Target, an SRPBCC domain-containing protein from Chitinophagaceae (possibly one domain of it): MEETLVFERRFDAPPATVWKALTDKEEMRRWYFHLEAFRPEAGFAFSFVGGPPDGIQYVHRCVVTEAVPERVLAHTWEYEGYSGSSTVRWELTPDGDGTLLRLSHTGIGSFPADNPDLDIANFRQGWTEILHTHLRGYFEREAQ
Starting binder, a 64-residue minibinder: SMSEEEEVFEEIYERVQSEIIMLHRAKKAYEKAGDAGKVRLVERIQKPADRLFSRVNRILKRLR

Here is the predicted structure of the unmutated complex.
């Protein structure tokens, strides 16, 4: 069984607001990656570039596998030119006037074992920064 | 609303992103064809493209 990274964070925004931040490409470019296009529909394919600062930049290739408005967004997470396939799942749960967001990333061990940019420790650090710094900062700016 | 400076760097970001995607796909095609010379040529271009992308991304994060 491949190890799964799991993160849980509460935000002072309702599920509809969090869902929009996760699925609207104009909002995503303010905290996440810049996608050419995105629709939260099973089968929708999307790509973007990202990587470690001052390091190699990778082309991510993803396909939406599950989309339940304001509740679940899941998609594959693969790299063009590299073996392996993983899945990212975003789950939203109402929590009072806010939202509990759970992110799961499964199958990271399928990526090339000799590439430290693609190991689980690097993904843990990257997701921590994205959720703690970028997404939290985004909602703090939008509340103003 | 996006400043004029932010709009310029957003356009640069999108162009560099497209170039990186094209370089990855070109490299893959040359690898499949067994053309090691062109693979190395693409790799030489990838390094500065990656550096430019990282710097543009950093600029945009500061402008927001």
């Amino acid at each position: 069984m491949e190890e799964t990274l799991v993160f849980e964070r509460r935000f002072d925004a309702p599920p509809a607001t969090v869902w929009k931040a996760l699925t609207d490409k104009e909002e995503m470019r303010r905290w996440y990656f810049h996608l050419e296009a995105f629709r939260p529909e099973a089968g929708f394919a999307f790509s973007f570039v990202g990587g470690p600062p001052d390091g190699i930049q990778y082309v991510h290739r993803c396909v939406v596998t599950e989309a339940v408005p304001e509740r679940v967004l899941a998609h594959t997470w693969e790299y063009e030119g590299y073996s392996g396939s993983s899945t990212v799942r975003w789950e939203l749960t109402p929590d009072g006037d806010g939202t509990l967001l759970r992110l799961s990333h499964t199958g990271i061990g399928s990526f090339p074992a000799d590439n430290p940019d693609l190991d689980i420790a690097n993904f843990r650090q990257g997701w921590t920064e994205i959720l703690h710094t970028h997404l939290r900062g985004y909602f703090e700016r939008e509340a103003q | 609303s996006m400043s004029e400076e932010e709009e310029v760097f957003e356009e640069i970001y999108e162009r560099v992103q497209s170039e990186i995607i094209m370089l990855h796909r070109a490299k893959k095609a040359y690898e499949k064809a067994g053309d090691a010379g062109k693979v190395r040529l693409v790799e030489r271009i990838q390094k500065p493209a990656d550096r430019l992308f990282s710097r543009v991304n950093r600029i945009l994060k500061r402008l927001r």

The binder lays two helices across a mixed patch of the target. Strand residues Phe48, Val49 and Val59 offer a greasy center. Around it sit loop residues His34, Pro53, Asp54, Ile56 and Gln57, and the charged side chains of Arg29, Arg30, Arg61 and Glu80. On the binder, helix 1 places Ile20 and Ile21 on the target's Val49, with Glu10 paired to Arg29 and Arg25 to Glu80. Helix 2 adds Asp50 and Phe53 near Gln57. Every structure and every binding outcome described here is computed; nothing has been measured in a lab.

The first design carries p.Arg25Asn/p.Asp50Ile. According to the structural model, this pair strongly decreases binding to the target. In the starting binder, Arg25 on helix 1 forms a salt bridge with the target's Glu80, while Asp50 on helix 2 packs on Ile56 and Gln57 and hydrogen-bonds to the backbone of Gln57. Neither replacement carries a charge, so both polar links are probably forfeited, but the model reaches no trustworthy pose to confirm it.

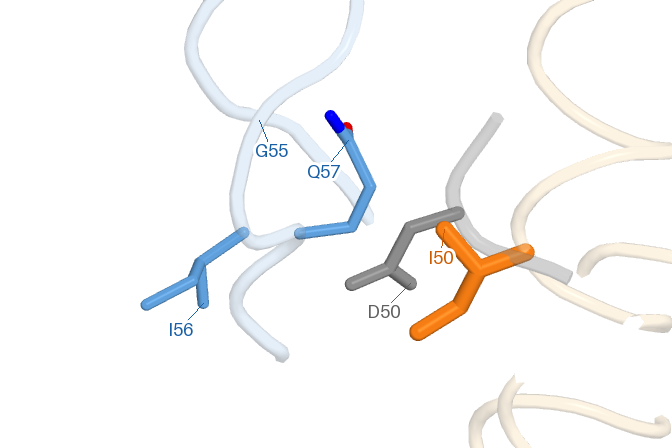
Close-up of p.Asp50Ile, with the old side chain in gray, the new one in orange and the target's Gly55, Ile56 and Gln57 in blue. These views use one predicted model apiece and draw its polar contacts as dashes; the text goes by what most predictions agree on, which may be fewer bonds.

The next design, again built on the starting binder, carries p.Lys28Arg/p.Ser54Ile. With these mutations, the predicted association of this binder with the target seems to improve, and the pair becomes the working design. Ser54, on helix 2, hydrogen-bonds to the target's Gln57; Ile54 instead packs on Pro53, Asp54 and Gln57. Lys28 has no steady contact, and Arg28 only grazes Glu80. The nonpolar isoleucine may suit the proline, though neither mutation is tested alone. Nearby, the binder's Arg58 gains a hydrogen bond to the backbone of Pro53.

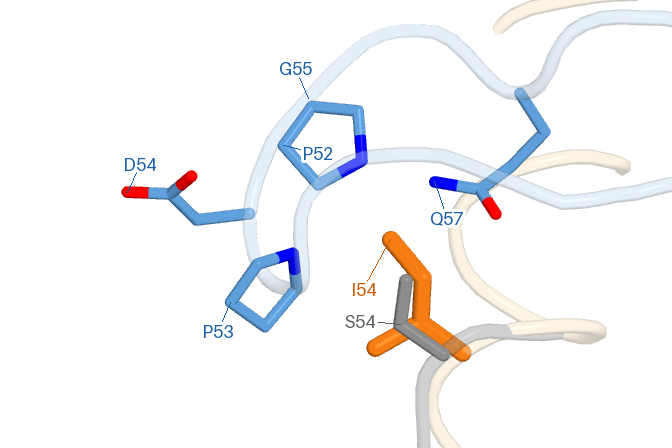
Close-up of p.Ser54Ile beside the target's Pro52, Pro53, Asp54, Gly55 and Gln57.

Next comes p.Tyr13Arg/p.Phe53Ser. The variant's predicted affinity probably sinks far below the running best. Arg13, on helix 1, still packs on the target's His34, as Tyr13 does. Phe53, on helix 2, packs on Val49 and Gln57, whereas Ser53 finds no steady partner. Serine is small and polar, so it probably leaves the greasy Val49 poorly covered. The binder's Glu10 and Arg64 also lose their hydrogen bonds to His34.

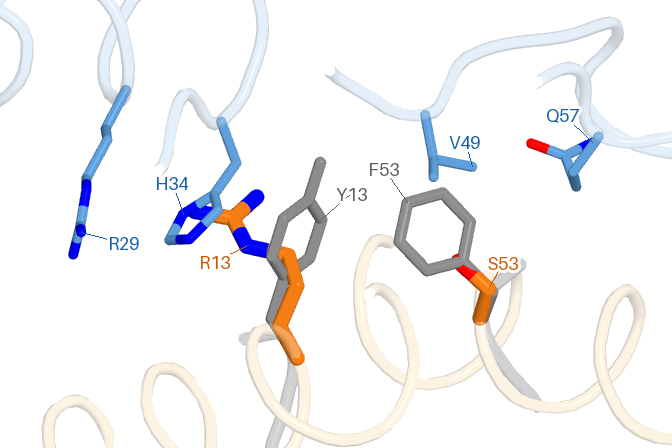
Close-up of p.Tyr13Arg and p.Phe53Ser with the target's Arg29, His34, Val49 and Gln57.

The following design tries p.Asp50Glu/p.Ile54Leu. Our model estimated that this pair diminished binding. Glu50 keeps its packing on the target's Gln57 but loses Asp50's hydrogen bond to that residue's backbone. Leu54 holds on to Pro53 and Gln57 and lets go of Asp54. The binder's Arg25 gains a salt bridge with Glu80, yet the prediction still falls. Glutamate has the same charge as aspartate but is longer, so the lost hydrogen bond may be a matter of fit.

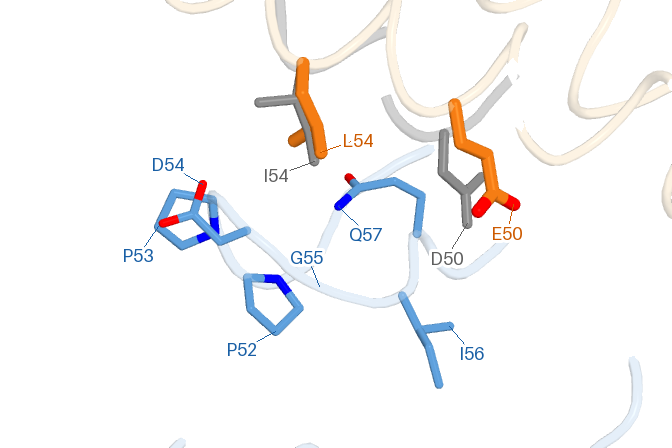
Close-up of p.Ile54Leu and p.Asp50Glu near the target's Pro52, Pro53, Asp54, Gly55, Ile56 and Gln57.

A broader design combines p.Glu6Met/p.Gln17Tyr/p.Arg25Tyr/p.Arg58Gln. According to the structural model, this set sharply decreases binding to the target. In the working design, Glu6 pairs with the target's Arg30, Gln17 packs on Val49 and hydrogen-bonds to the backbones of His34 and Val49, Arg25 grazes Glu80, and Arg58 bonds to the backbone of Pro53. The replacements have no reliably predicted placement. Methionine cannot form Glu6's salt bridge, which may be one of several losses.

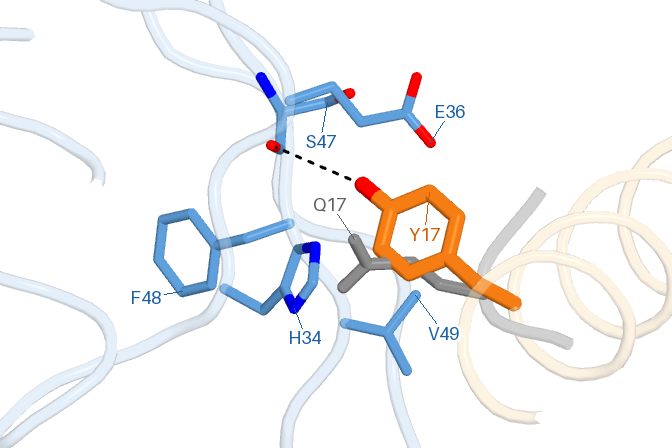
Close-up of p.Gln17Tyr with the target's His34, Glu36, Ser47, Phe48 and Val49.

Next is p.Glu6Pro/p.Tyr13Leu/p.Glu14Lys/p.Ile21Lys, all on helix 1. With these mutations, the predicted association of this binder with the target seems to deteriorate badly. The original residues pair Glu6 with the target's Arg30 and Glu14 with Arg29, set Tyr13 on His34, and rest Ile21 on Val49 and Val59. Once mutated, the binder has no dependable modelled pose. Putting a charged lysine where isoleucine meets two valines is a likely problem, but the set cannot be untangled.

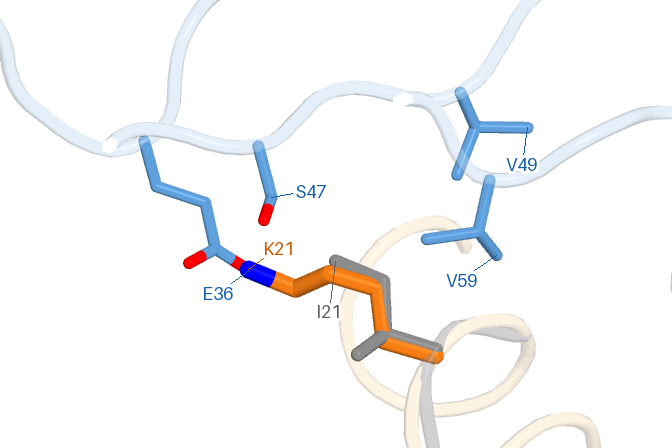
Close-up of p.Ile21Lys, laid onto the earlier design's pose, with the target's Glu36, Ser47, Val49 and Val59.

On helix 2, the next design carries p.Phe53Tyr/p.Arg58Leu. The variant's predicted affinity probably drops far below the running best. Tyr53 keeps Phe53's packing on the target's Val49 and Gln57 and even adds a hydrogen bond to the backbone of Val49. Leu58 has no steady contact, where Arg58 hydrogen-bonds to the backbone of Pro53. Leucine cannot make that bond, but one lost bond hardly seems enough to explain so large a predicted drop.

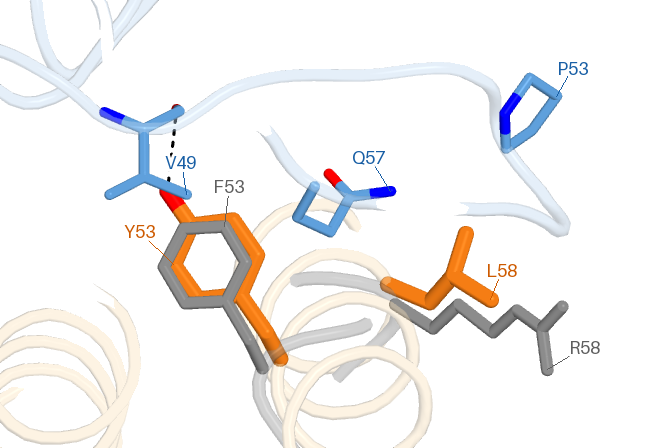
Close-up of p.Phe53Tyr and p.Arg58Leu with the target's Val49, Pro53 and Gln57.

Another four-part design has p.Glu6Gln/p.Glu10Asp/p.Gln17Ile/p.Leu60His. Our model estimated that this set greatly diminished binding. Gln6 and Asp10 lose the salt bridges that Glu6 and Glu10 make with the target's Arg30 and Arg29. Ile17 packs on His34 but gives up Gln17's contacts with Val49 and its backbone hydrogen bonds, which a nonpolar side chain cannot make. His60 loses Leu60's faint touch on His34. A new salt bridge between the binder's Arg64 and the target's Glu26 does not rescue the prediction.

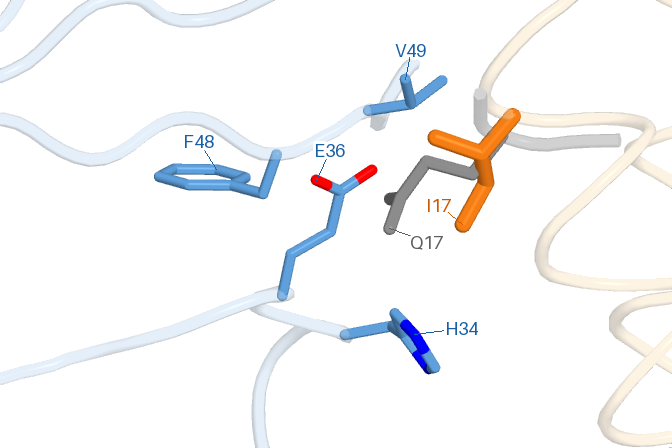
Close-up of p.Gln17Ile with the target's His34, Glu36, Phe48 and Val49.

The next design pairs p.Tyr13Ile/p.Ile54Val. According to the structural model, it leaves binding to the target about unaffected, so the working design stays. Ile13 still packs on the target's His34, and Val54 keeps Pro53 and Gln57 while losing Asp54. The binder's Arg25 gains a salt bridge with Glu80, but Ile21 loses its packing on Val49. Both replacements are nonpolar, and that may be why these two spots tolerate them.

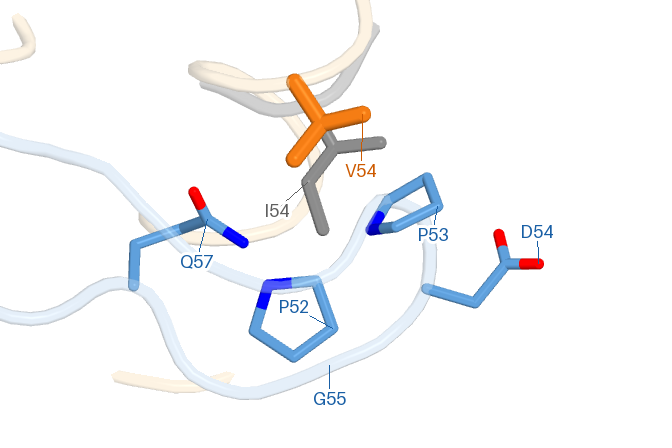
Close-up of p.Ile54Val with the target's Pro52, Pro53, Asp54, Gly55 and Gln57.

Then comes p.Glu14Asp/p.Ile45Gln/p.Phe53Leu/p.Ile54Ser. With these mutations, the predicted association of this binder with the target seems to hold roughly level, and the working design is kept. Asp14 preserves the salt bridge with the target's Arg29, as its matching charge allows. Position 45 has no steady contact before or after. Leu53 still packs on Val49 but not Gln57, and Ser54 trades packing for a hydrogen bond to the backbone of Asp54.

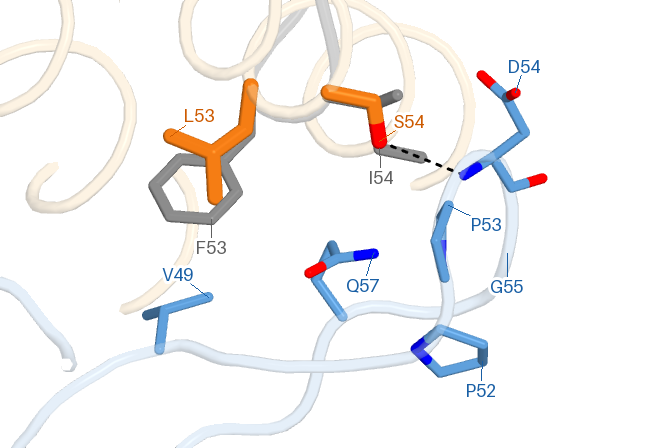
Close-up of p.Ile54Ser and p.Phe53Leu with the target's Val49, Pro52, Pro53, Asp54, Gly55 and Gln57.

Back on helix 1, the next design has p.Glu10Lys/p.Ile21Leu. The variant's predicted affinity probably falls far below the running best. Glu10 makes a salt bridge with the target's Arg29 and a hydrogen bond to His34; Lys10 instead brings a second positive charge close to Arg29, which probably repels it. Leu21 keeps Val59 but loses Val49. The binder's Glu6 also drops its salt bridge with Arg30.

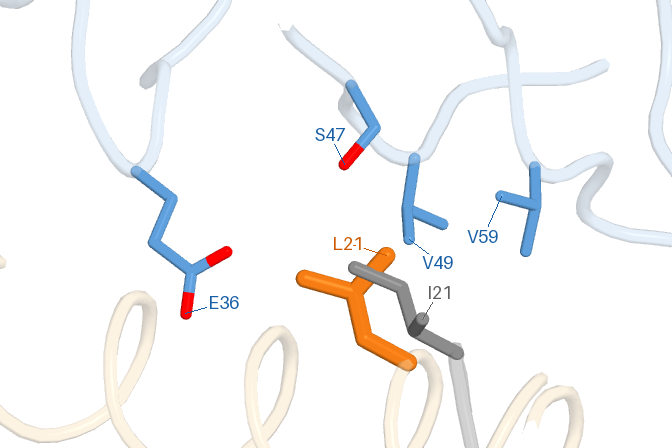
Close-up of p.Ile21Leu with the target's Glu36, Ser47, Val49 and Val59.

The next design mutates both helices with p.Arg25Glu/p.Lys61Trp. Our model estimated that this pair boosted binding, and it becomes the working design. Arg25 barely meets the target's Glu80, a like-charged match for the new Glu25, which instead forms a salt bridge with the target's Arg61. Meanwhile the binder's Arg28 takes up a salt bridge with Glu80. On helix 2, Lys61 has no steady contact, while Trp61 packs on Arg30, Trp31 and His134. Its broad aromatic surface probably suits these neighbors.

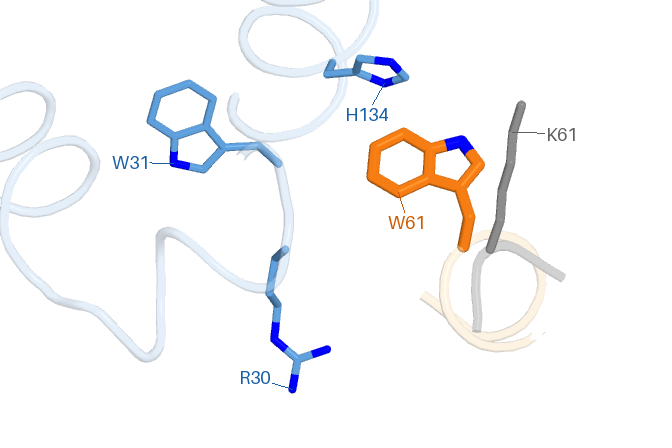
Close-up of p.Lys61Trp with the target's Arg30, Trp31 and His134.

On this new background comes p.Glu6Asp/p.Glu10Asp/p.Glu14Ile/p.Gln17Arg. According to the structural model, this set strongly decreases binding to the target. Glu6 pairs with the target's Arg30, Glu10 and Glu14 with Arg29, and Gln17 serves Val49 and the backbones of His34 and Val49. The modelled pose of the variant is too uncertain to interpret. Isoleucine cannot replace Glu14's charge next to Arg29, one plausible cost among four.

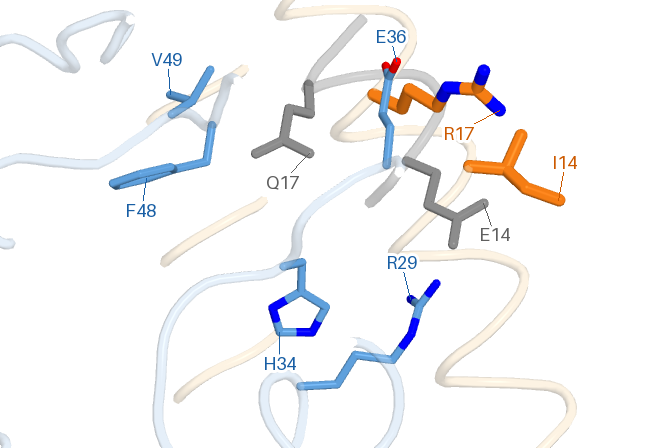
Close-up of p.Gln17Arg and p.Glu14Ile, laid onto the earlier design's pose, with the target's Arg29, His34, Glu36, Phe48 and Val49.

The following design carries p.Asp50Asn/p.Arg64Tyr. With these mutations, the predicted association of this binder with the target seems to deteriorate. Asn50 still packs on the target's Gln57 but loses the hydrogen bond to its backbone. At the binder's tail, Arg64 sits near the like-charged Arg141, and Tyr64 moves to packing on Arg29 and Arg30. Relieving that repulsion does not pay off here; the loss at Asp50 may outweigh it.

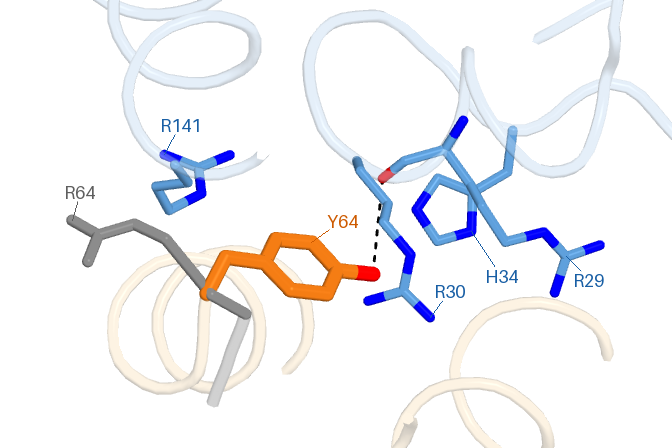
Close-up of p.Arg64Tyr with the target's Arg29, Arg30, His34 and Arg141.

Next is p.Ser18Pro/p.Ile21Arg/p.Leu60Glu/p.Arg64Met. The variant's predicted affinity probably sinks far below the running best. Ser18 touches nothing steadily, Ile21 packs on the target's Val49 and Val59, Leu60 brushes His34, and Arg64 lies near Arg141. No believable pose emerges for the replacements. Proline tends to disrupt helices, so p.Ser18Pro may damage helix 1 itself, while p.Ile21Arg places a charge against valines.

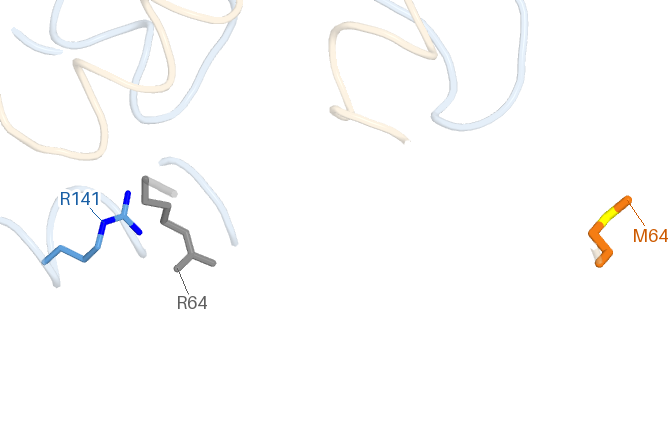
Close-up of p.Arg64Met, laid onto the earlier design's pose, with the target's Arg141.

Another design combines p.Glu10Phe/p.Glu14Asp/p.Ile54Ala/p.Trp61Arg. Our model estimated that this set diminished binding. Phe10 replaces Glu10's salt bridge with packing on the target's Arg29, and Asp14 swaps its salt bridge for a hydrogen bond to His34. Ala54 barely reaches Pro53 and Gln57, and Arg61 keeps only His134 of Trp61's three partners. The smaller alanine probably covers less of the loop, though the blame could be shared.

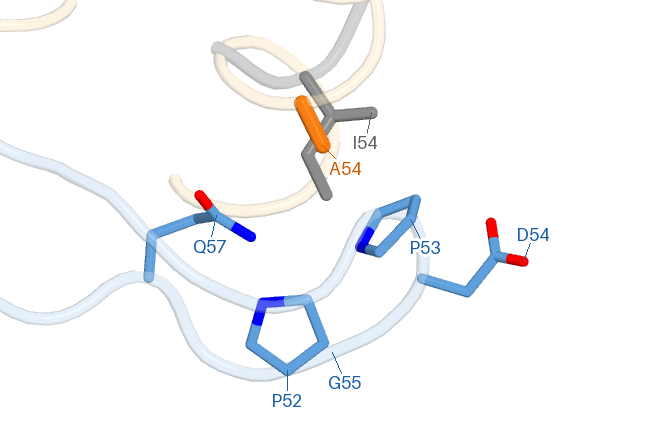
Close-up of p.Ile54Ala with the target's Pro52, Pro53, Asp54, Gly55 and Gln57.

The next design has p.Glu10Phe/p.Glu14Asp/p.Ala29Gly/p.Arg58Lys. According to the structural model, this set increases binding to the target, and it becomes the working design. Phe10 now packs on both Arg29 and His34 of the target. Asp14 packs on Glu36 despite their like charges and hydrogen-bonds to His34. Position 29 has no steady contact, and Lys58 loses the bond to Pro53. The binder's Gln17 also reaches Phe48. Phenylalanine's aromatic ring may suit the Arg29 and His34 pair, but the gain belongs to the set.

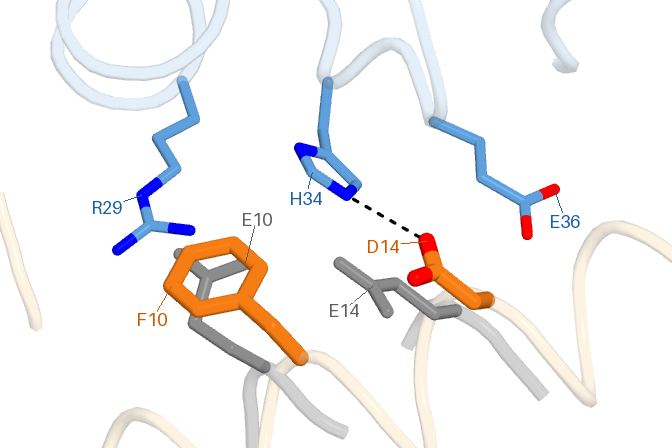
Close-up of p.Glu10Phe and p.Glu14Asp with the target's Arg29, His34 and Glu36.

Now p.Phe10Ala/p.Ile20Ala trims helix 1. With these mutations, the predicted association of this binder with the target seems to deteriorate severely. Ala10 barely meets the target's Arg29 and His34, and Ala20 barely meets Val49, where Phe10 and Ile20 both pack. Alanine is simply too small to fill either place, which probably explains much of the drop. A new salt bridge from Asp14 to Arg29 does not compensate.

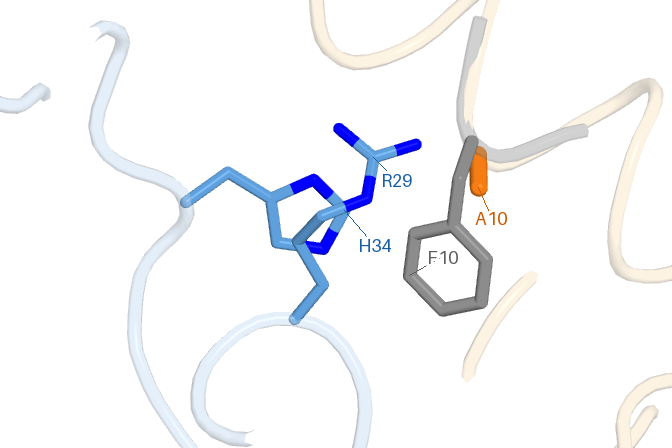
Close-up of p.Phe10Ala, with the old binder laid onto the new pose, and the target's Arg29 and His34.

Last comes p.Glu6Asp/p.Phe10Leu/p.Asp14Gln/p.Ile54Val. The variant's predicted affinity probably sinks below the running best. Leu10 still packs on the target's Arg29 and His34, and Val54 still packs on Pro53 and Gln57. Gln14, however, only brushes Arg29, losing Asp14's contacts with His34 and Glu36. Position 6 has no steady contact either way. Leucine lacks phenylalanine's aromatic ring, which may matter beside His34, but the contacts do not settle the cause.

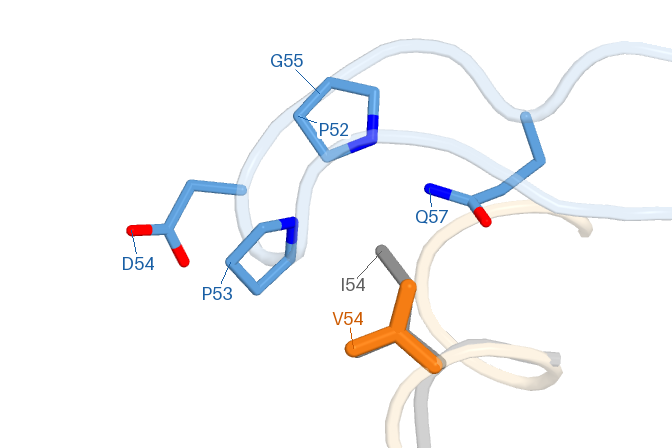
Close-up of p.Ile54Val with the target's Pro52, Pro53, Asp54, Gly55 and Gln57.

The best design overall is therefore the one that introduced Phe10 and Asp14 together with Gly29 and Lys58. It is predicted to bind far better than the starting binder: SMSEEEEVFFEIYDRVQSEIIMLHEAKRGYEKAGDAGKVRLVERIQKPADRLFIRVNKILWRLR

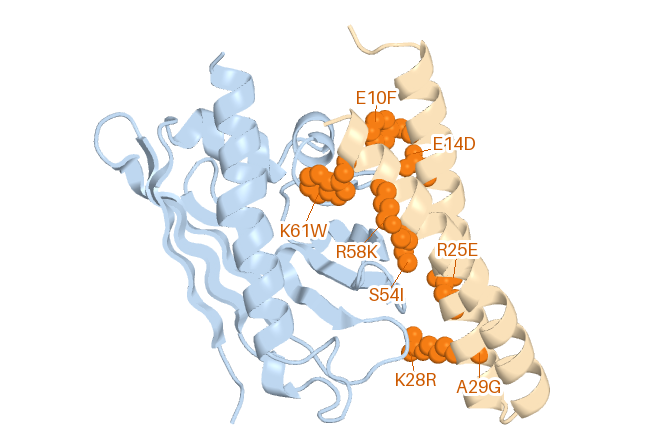
The whole complex, with the target in pale blue, the binder in pale orange and the side chains that differ from the start as orange spheres.

What do the predictions favor against this target? At the greasy center, they favor nonpolar residues on the binder: Ile20 and Ile21 on helix 1 and Phe53 on helix 2, facing Val49 and Val59. Charged residues at position 21 and serine at 53 appear only in designs that fall far behind, while leucine at 53 occurs in one that holds level. Gln17 merits keeping, since every design that replaces it does much worse, always alongside other mutations.

Beside the target's Arg29 and His34, phenylalanine at position 10 looks best, with lysine and alanine poor choices. Asp14 works alongside it, and position 13 accepts tyrosine or isoleucine. Near Gln57, Asp50 is the safest choice: isoleucine, glutamate and asparagine all accompany losses. Position 54 seems to want a medium-sized nonpolar side chain against Pro53, but the evidence is soft, because serine held level in one mixture.

Charge should be matched to the neighbor: Glu25 to the target's Arg61, Arg28 to Glu80. Trp61 suits the aromatic and positive surface around Trp31, Arg30 and His134. Arg64 is worth retaining despite the nearby Arg141, as both replacements tried coincide with losses. Proline within helix 1 is best avoided. Because every design changes several residues at once, these are leanings for each position, not proven rules.